User: A phenylalanine juts from a helix beside an exposed strand edge on my target, a YbgC/YbaW family acyl-CoA thioester hydrolase from Dethiosulfovibrionaceae.

Target: MICRSCDVTFRVRYAETDQMGIAHHSNYFVWFEMGRSELCLLWGVPYEQWEKAGVILPLAEVSCRYRRPALYDEQLRLVTTLDSVSRVSVSFSYRLLGAEGELRAQGWTKHAFASPDGKLIKGGHEFLSPLIETMKRVLETPENA

Starting minibinder: MPDPWPREVHARAVPPDERLPFSRGFRRFTAGGREVRLRLRDLPPELADEALRIARVLARLFRGVPWPLEVTVRRAR

Here is the predicted structure of the unmutated complex.
């Protein structure tokens, strides 16, 4: 019952750009987080619900490759995809597209499952275990063939 | 005119038992409650402030894991 990916459409804000109208590279990671948050929301498990269940998603690793700059007031589409999951971690991938569908940037993030005190969760969690199983089933079923 | 735009950023939280290789251009500072180790690869010096901006944002996104953060910013390849 969960989608593997979602699209978020947004415009590059003036405050996100330099004097030449080019978005600072640091903003892309904030955009990635926005996409991740939206995907979890569509799953029916927004980050707030994870936290109430005693789970946080600390970022363990991230990569971003920048192909073309993003400019002030451009409309961009961020495609966030569930990439992999295990008992201890989850990974997402990201494609940032321009108005013509051209790739502007791509990347991925890897997150650990942890309790709010920072200790890693390694299995047997009432909220996580069924969610992880659901994610595994989604990843085993090709969405478009 | 050279393209000053960074092409790739990679960052990871480094477990305490992992050894890090030595690197020139390595900077150390504290951000987001952790040690940050910033590596610049093929990046002109005038882009160092942009690399620091990237590393500071990433340090906030890595919160909740107390391990040192290794950030690599590169212009090429």
């Amino acid at each position: 019952m969960i989608c593997r990916s979602c699209d978020v459409t947004f415009r590059v804000r003036y405050a996100e750009t330099d004097q030449m109208g080019i978005a600072h590279h640091s903003n892309y990671f904030v955009w990635f987080e926005m996409g991740r948050s939206e995907l979890c929301l569509l799953w029916g498990v927004p980050y707030e619900q994870w936290e109430k269940a005693g789970v946080i998603l600390p970022l363990a690793e991230v990569s971003c490759r920048y192909r073309r700059p993003a400019l002030y007031d451009e409309q961009l589409r961020l495609v966030t995809t569930l990439d992999s999951v295990s008992r201890v971690s989850v990974s997402f991938s990201y494609r940032l597209l321009g108005a013509e569908g051209e790739l502007r940037a791509q990347g991925w993030t890897k997150h650990a499952f942890a309790s709010p005190d920072g200790k890693l969760i390694k299995g047997g969690h009432e909220f996580l275990s069924p969610l992880i199983e659901t994610m595994k089933r989604v990843l085993e079923t090709p969405e478009n063939a | 005119m050279p393209d000053p735009w960074p092409r790739e950023v990679h960052a990871r939280a480094v477990p305490p038992d992992e050894r890090l290789p030595f690197s020139r251009g390595f900077r150390r500072f504290t951000a987001g409650g952790r040690e940050v180790r910033l590596r610049l690869r093929d990046l002109p010096p005038e882009l160092a402030d942009e690399a620091l901006r990237i590393a500071r944002v990433l340090a906030r996104l890595f919160r909740g894991v107390p391990w040192p953060l290794e950030v690599t910013v590169r212009r090429a390849r």

How do they meet?

Expert: All structures and outcomes here are computed, not measured. The binder's first strand pairs with the target's edge from Ala60 to Tyr66, while its helix covers that phenylalanine, Phe29. Each trial mutates the parent, the best binder so far.

User: Do leucine 61 to serine and phenylalanine 62 to leucine weaken or strengthen the grip?

Expert: They weaken the predicted grip. Ser61 gives up target Phe29. Phe62 lies along target Leu59 through Val62, whereas leucine reaches only Leu59, so both mutations remove packing.

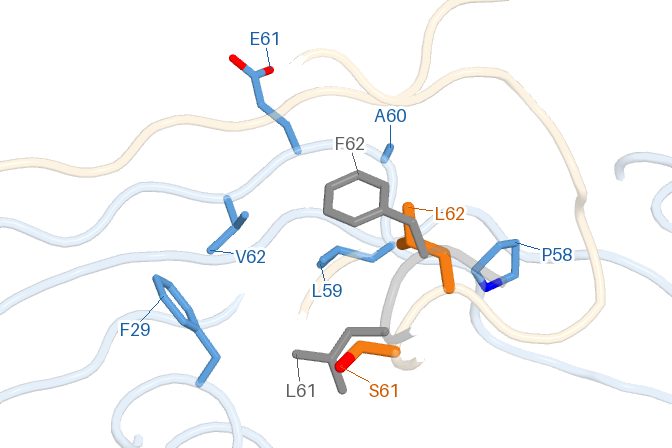
Leucine 61 to serine and phenylalanine 62 to leucine near target Phe29 and Pro58 through Val62, with old side chains gray, new ones orange and target residues blue. In every panel, a dashed line is a polar contact in that particular model; the text follows the consensus of the predictions, so the two can differ.

User: Judge proline 6 to alanine with leucine 61 to valine: does binding drop?

Expert: No, predicted binding holds steady. Position 6 moves from target His25 to Arg67, but binder Trp5 takes over the hydrogen bond to His25, perhaps compensating. Position 61 trades target Phe29 for Leu59.

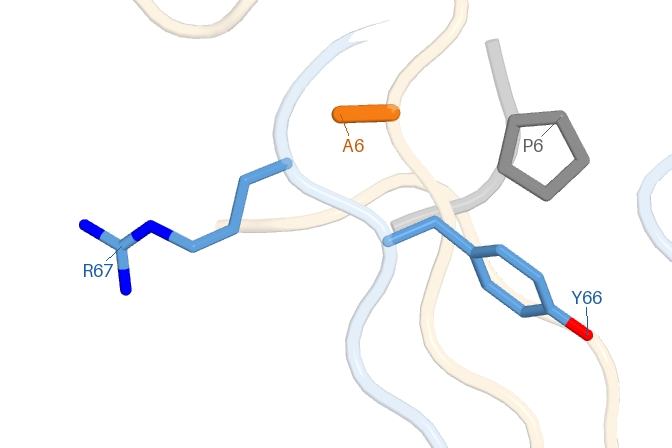
Proline 6 to alanine near target Tyr66 and Arg67, with the old binder laid onto the new pose.

User: Is binding worse or better with alanine 11 to leucine and arginine 53 to glutamine?

Expert: Much worse, as modelled. Leu11 keeps the backbone bond to target Val62 and adds packing there, but Gln53 loses target His24 and only grazes Ser26. Contacts elsewhere vanish too, so the bulkier leucine may strain the fit.

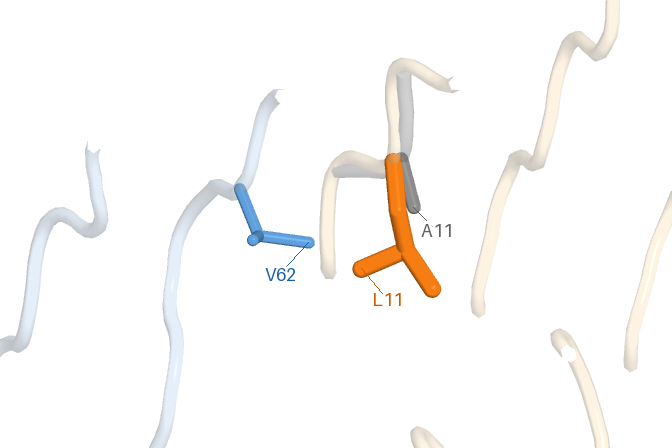
Alanine 11 to leucine beside target Val62.

User: What do alanine 11 to glutamate and leucine 58 to phenylalanine do to the grip?

Expert: They greatly weaken it in the prediction, leaving no reliable pose. The parent's Ala11 pairs with target Val62 and its Leu58 touches Phe29; a charge or a ring may fit poorly there.

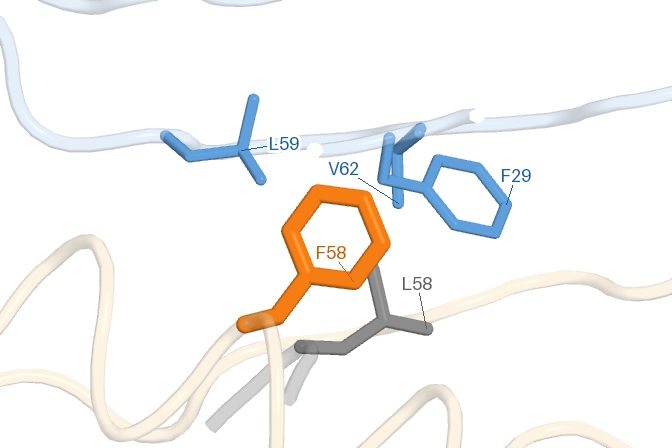
Leucine 58 to phenylalanine near target Phe29, Leu59 and Val62.

User: Does binding drop with alanine 11 to asparagine and arginine 12 to lysine?

Expert: Yes, predicted binding plunges, and the placement is uncertain. Lysine preserves the charge that sits against target Glu61, so I suspect asparagine more, though neither is tested alone.

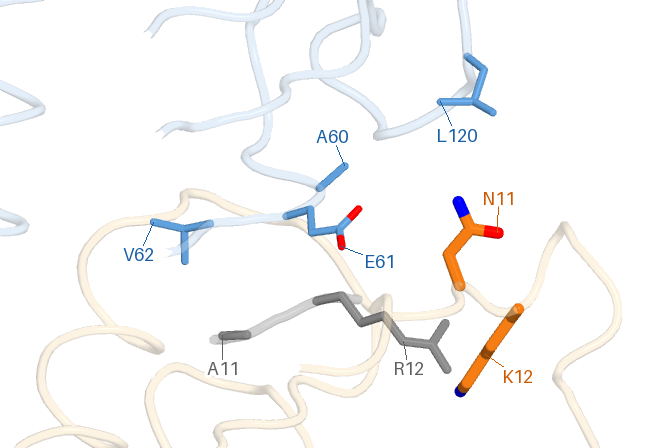
Alanine 11 to asparagine and arginine 12 to lysine, laid onto the parent's pose near target Ala60, Glu61 and Val62.

User: Are alanine 13 to asparagine and isoleucine 54 to methionine worse or better?

Expert: Worse, by prediction. Met54 extends beyond target His25 and Ser26 to Phe29 and Tyr66, but Asn13 loses the backbone bond to Ala60, and binder Pro6 loses its bond to His25. Extra packing apparently cannot repay those losses.

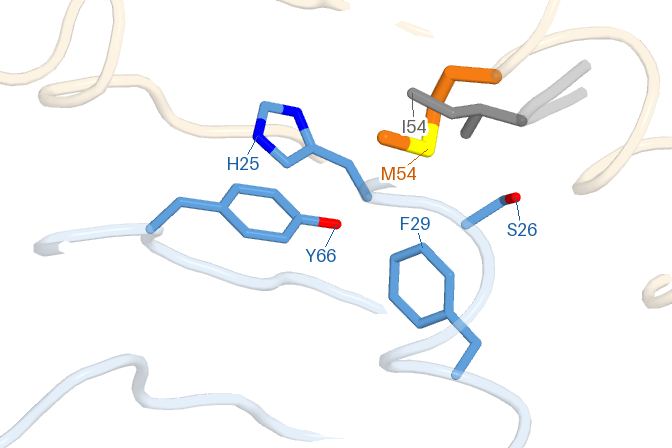
Isoleucine 54 to methionine among target His25, Ser26, Phe29 and Tyr66.

User: Do valine 57 to phenylalanine and valine 65 to leucine loosen or tighten the grip?

Expert: They tighten the modelled grip, making this the parent. Position 57, on the helix, keeps target Ser26 and adds Val30. Position 65, in the following loop, keeps Pro58 and adds Ala60, while binder Trp67 gains target Leu120. The larger side chains plausibly bury more nonpolar surface.

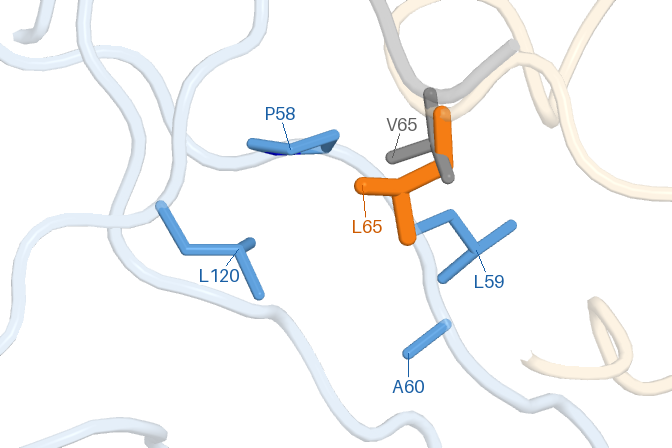
Valine 65 to leucine near target Pro58, Ala60 and Leu120.

User: Judge alanine 11 to glycine with glutamate 50 to aspartate: does binding fall?

Expert: No, computed binding is about level. Glycine keeps the bond to target Val62, which needs no side chain. Glu50 only brushes target His24 and His25 in this parent, so shortening it forfeits little.

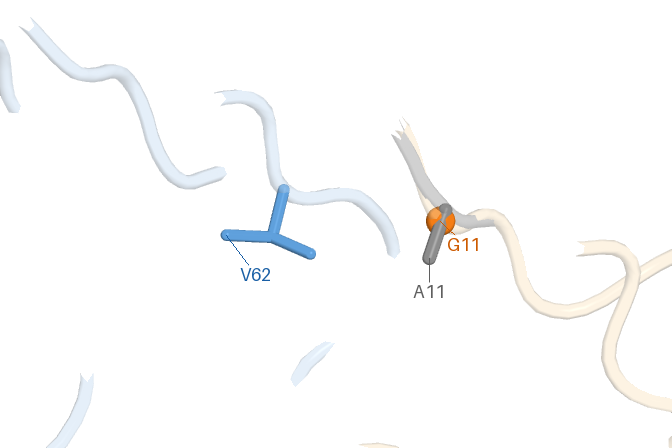
Alanine 11 to glycine beside target Val62.

User: Is binding worse or better with alanine 11 to glutamine and leucine 65 to alanine?

Expert: Far worse in the model, with no trustworthy pose. Alanine shortens the side chain covering target Pro58 and Ala60, while glutamine may crowd the strand pairing.

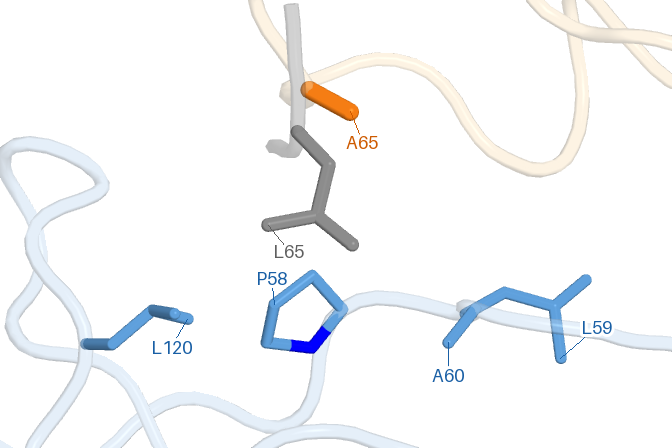
Leucine 65 to alanine, laid onto the parent's pose near target Pro58, Ala60 and Leu120.

User: Do leucine 52 to arginine and leucine 65 to phenylalanine weaken or strengthen the grip?

Expert: Neither; the predicted grip is essentially unchanged. Position 52 has no lasting target contact either way. Phe65 keeps target Pro58 and swaps Ala60 for Ala112 and Leu120, but binder Trp67 loses Leu120, suggesting an even trade.

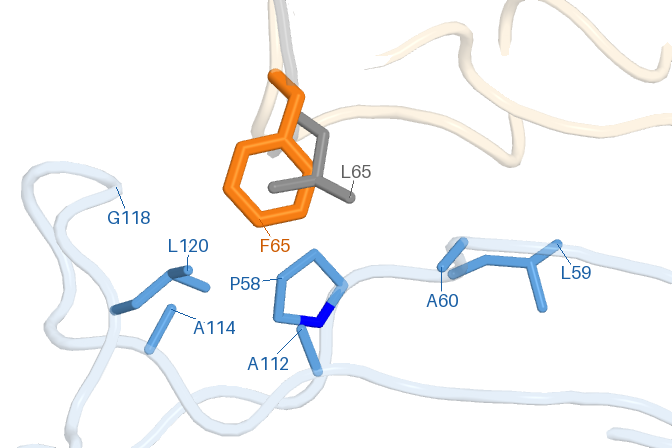
Leucine 65 to phenylalanine near target Pro58, Ala60, Ala112 and Leu120.

User: Does binding drop with histidine 10 to arginine and alanine 11 to arginine?

Expert: Yes, steeply, in a prediction that settles on no pose. Arginine could in principle replace His10's hydrogen bond to target Glu61, but position 11 again carries a large side chain, the likelier obstacle.

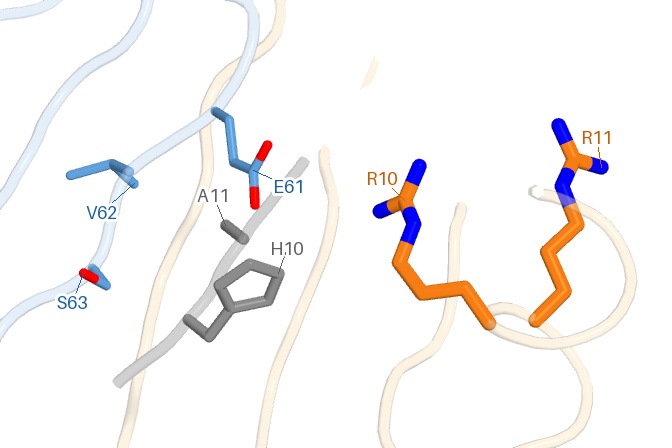
Histidine 10 to arginine and alanine 11 to arginine, laid onto the parent's pose beside target Glu61, Val62 and Ser63.

User: Are proline 6 to leucine and valine 9 to phenylalanine worse or better?

Expert: Predicted to be worse. Leu6 abandons both the bond and the packing with target His25, merely skimming Tyr66. Phe9 retains valine's contacts with target Phe29, Cys64 and Tyr66, so its bulk finds no new partner.

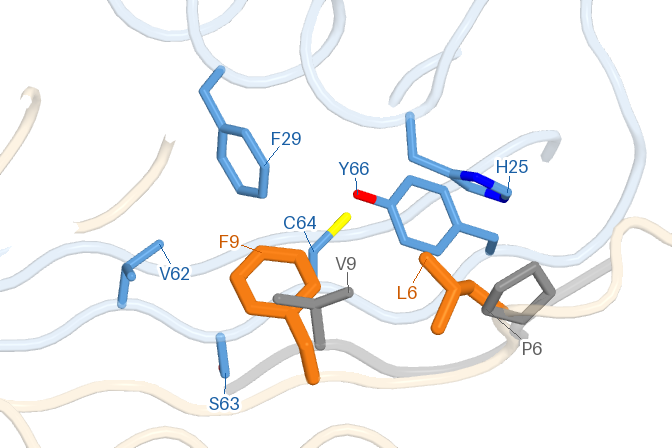
Proline 6 to leucine and valine 9 to phenylalanine near target His25, Phe29, Cys64 and Tyr66.

User: How do glutamate 8 to phenylalanine and leucine 65 to histidine affect the grip?

Expert: The computed grip hardly changes. Phe8 keeps target Arg65 and adds Ser63, perhaps offsetting the more polar His65, which leaves Pro58 and Ala60 and just grazes Gly118.

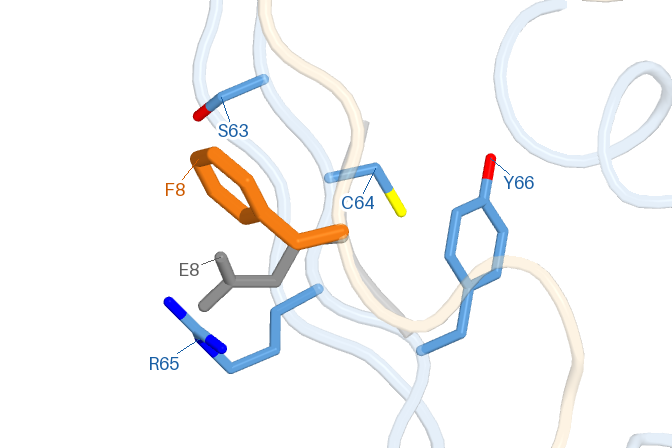
Glutamate 8 to phenylalanine near target Ser63 and Arg65.

User: Judge alanine 11 to lysine with alanine 13 to isoleucine: does binding drop?

Expert: Yes, predicted binding falls sharply, without a dependable pose. The parent's alanines bond through their backbones to target Val62 and Ala60, and larger side chains may hold the strands apart.

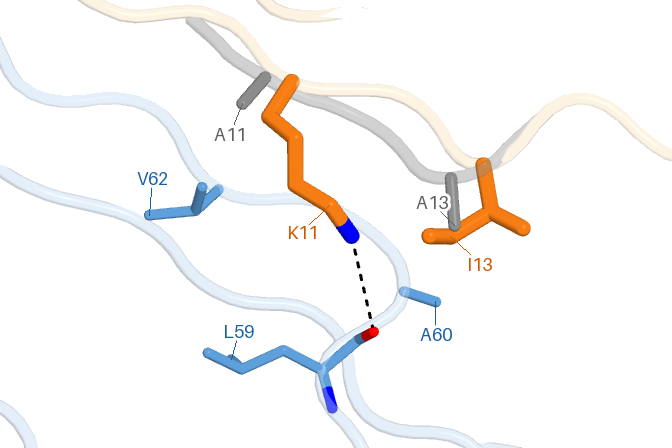
Alanine 11 to lysine and alanine 13 to isoleucine near target Leu59, Ala60 and Val62.

User: Is binding worse or better with proline 6 to isoleucine and phenylalanine 62 to methionine?

Expert: Better, as modelled, and this becomes the parent. Ile6 preserves the contacts with target His25, and Met62 still spans Leu59 through Val62. Binder Leu58 gains target Val62. Flexible methionine may let the helix settle, but such similar contacts explain little.

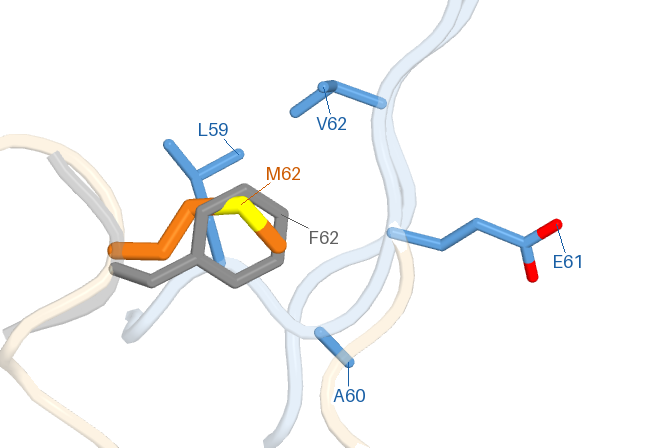
Phenylalanine 62 to methionine along target Leu59 through Val62.

User: Do glutamate 8 to glutamine and methionine 62 to leucine weaken or strengthen the grip?

Expert: They weaken the predicted grip. Neutral Gln8 loses the salt bridge this parent makes with target Arg65. Leu62 again touches only Leu59, suggesting it lacks the reach of methionine or phenylalanine.

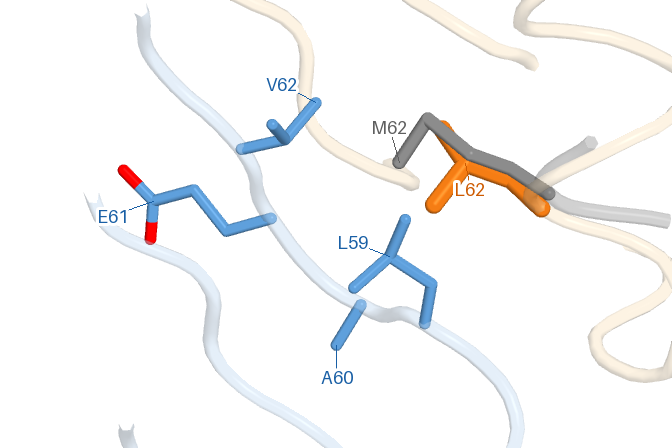
Methionine 62 to leucine along target Leu59 through Val62.

User: Does binding drop with aspartate 17 to serine and arginine 63 to alanine?

Expert: No, modelled binding holds. Neither loop position steadily touches the target, before or after.

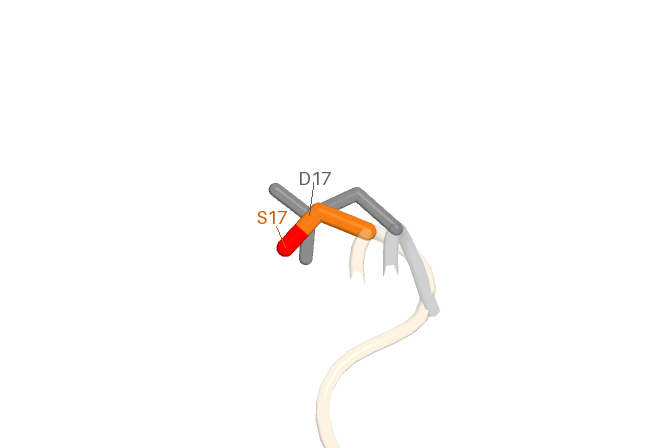
Aspartate 17 to serine, with no target residue close enough to draw.

User: Which design is best, and what does this target want?

Expert: The best carries proline 6 to isoleucine, valine 57 to phenylalanine, phenylalanine 62 to methionine and valine 65 to leucine. Its predicted binding is far better than the start's, with a confidently modelled interface.

Final design: MPDPWIREVHARAVPPDERLPFSRGFRRFTAGGREVRLRLRDLPPELADEALRIARFLARLMRGLPWPLEVTVRRAR

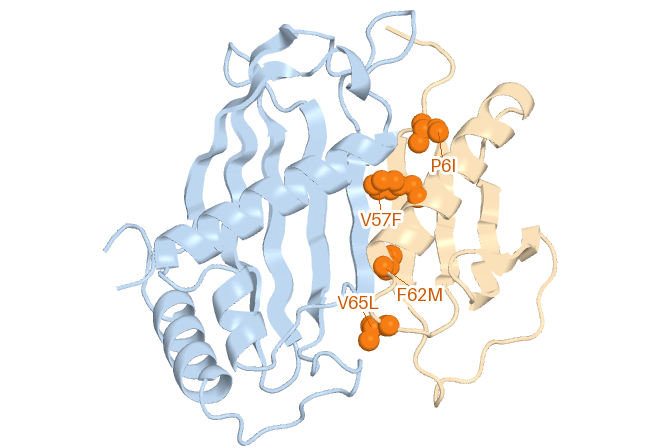
The final complex, with target pale blue, binder pale orange and side chains that differ from the start as orange spheres.

The predictions favor a strand whose Arg7, Val9, Ala11 and Ala13 pair with target Tyr66, Cys64, Val62 and Ala60. Binder His10 bonds to target Glu61, and Glu8 to Arg65, though phenylalanine appears tolerated at 8. The loop around position 6 should hold target His25.

They also favor nonpolar cover: binder Phe57 on target Val30, Leu58 and Leu61 on Phe29, methionine or phenylalanine at 62 along the strand edge, and a sizeable side chain at 65 near Pro58.

Because mutations come in pairs, individual effects remain inferences. Still, the predictions argue against leucine at 62, enlarging Ala13 and, above all, anything bigger than alanine at 11, where every such variant fares far worse.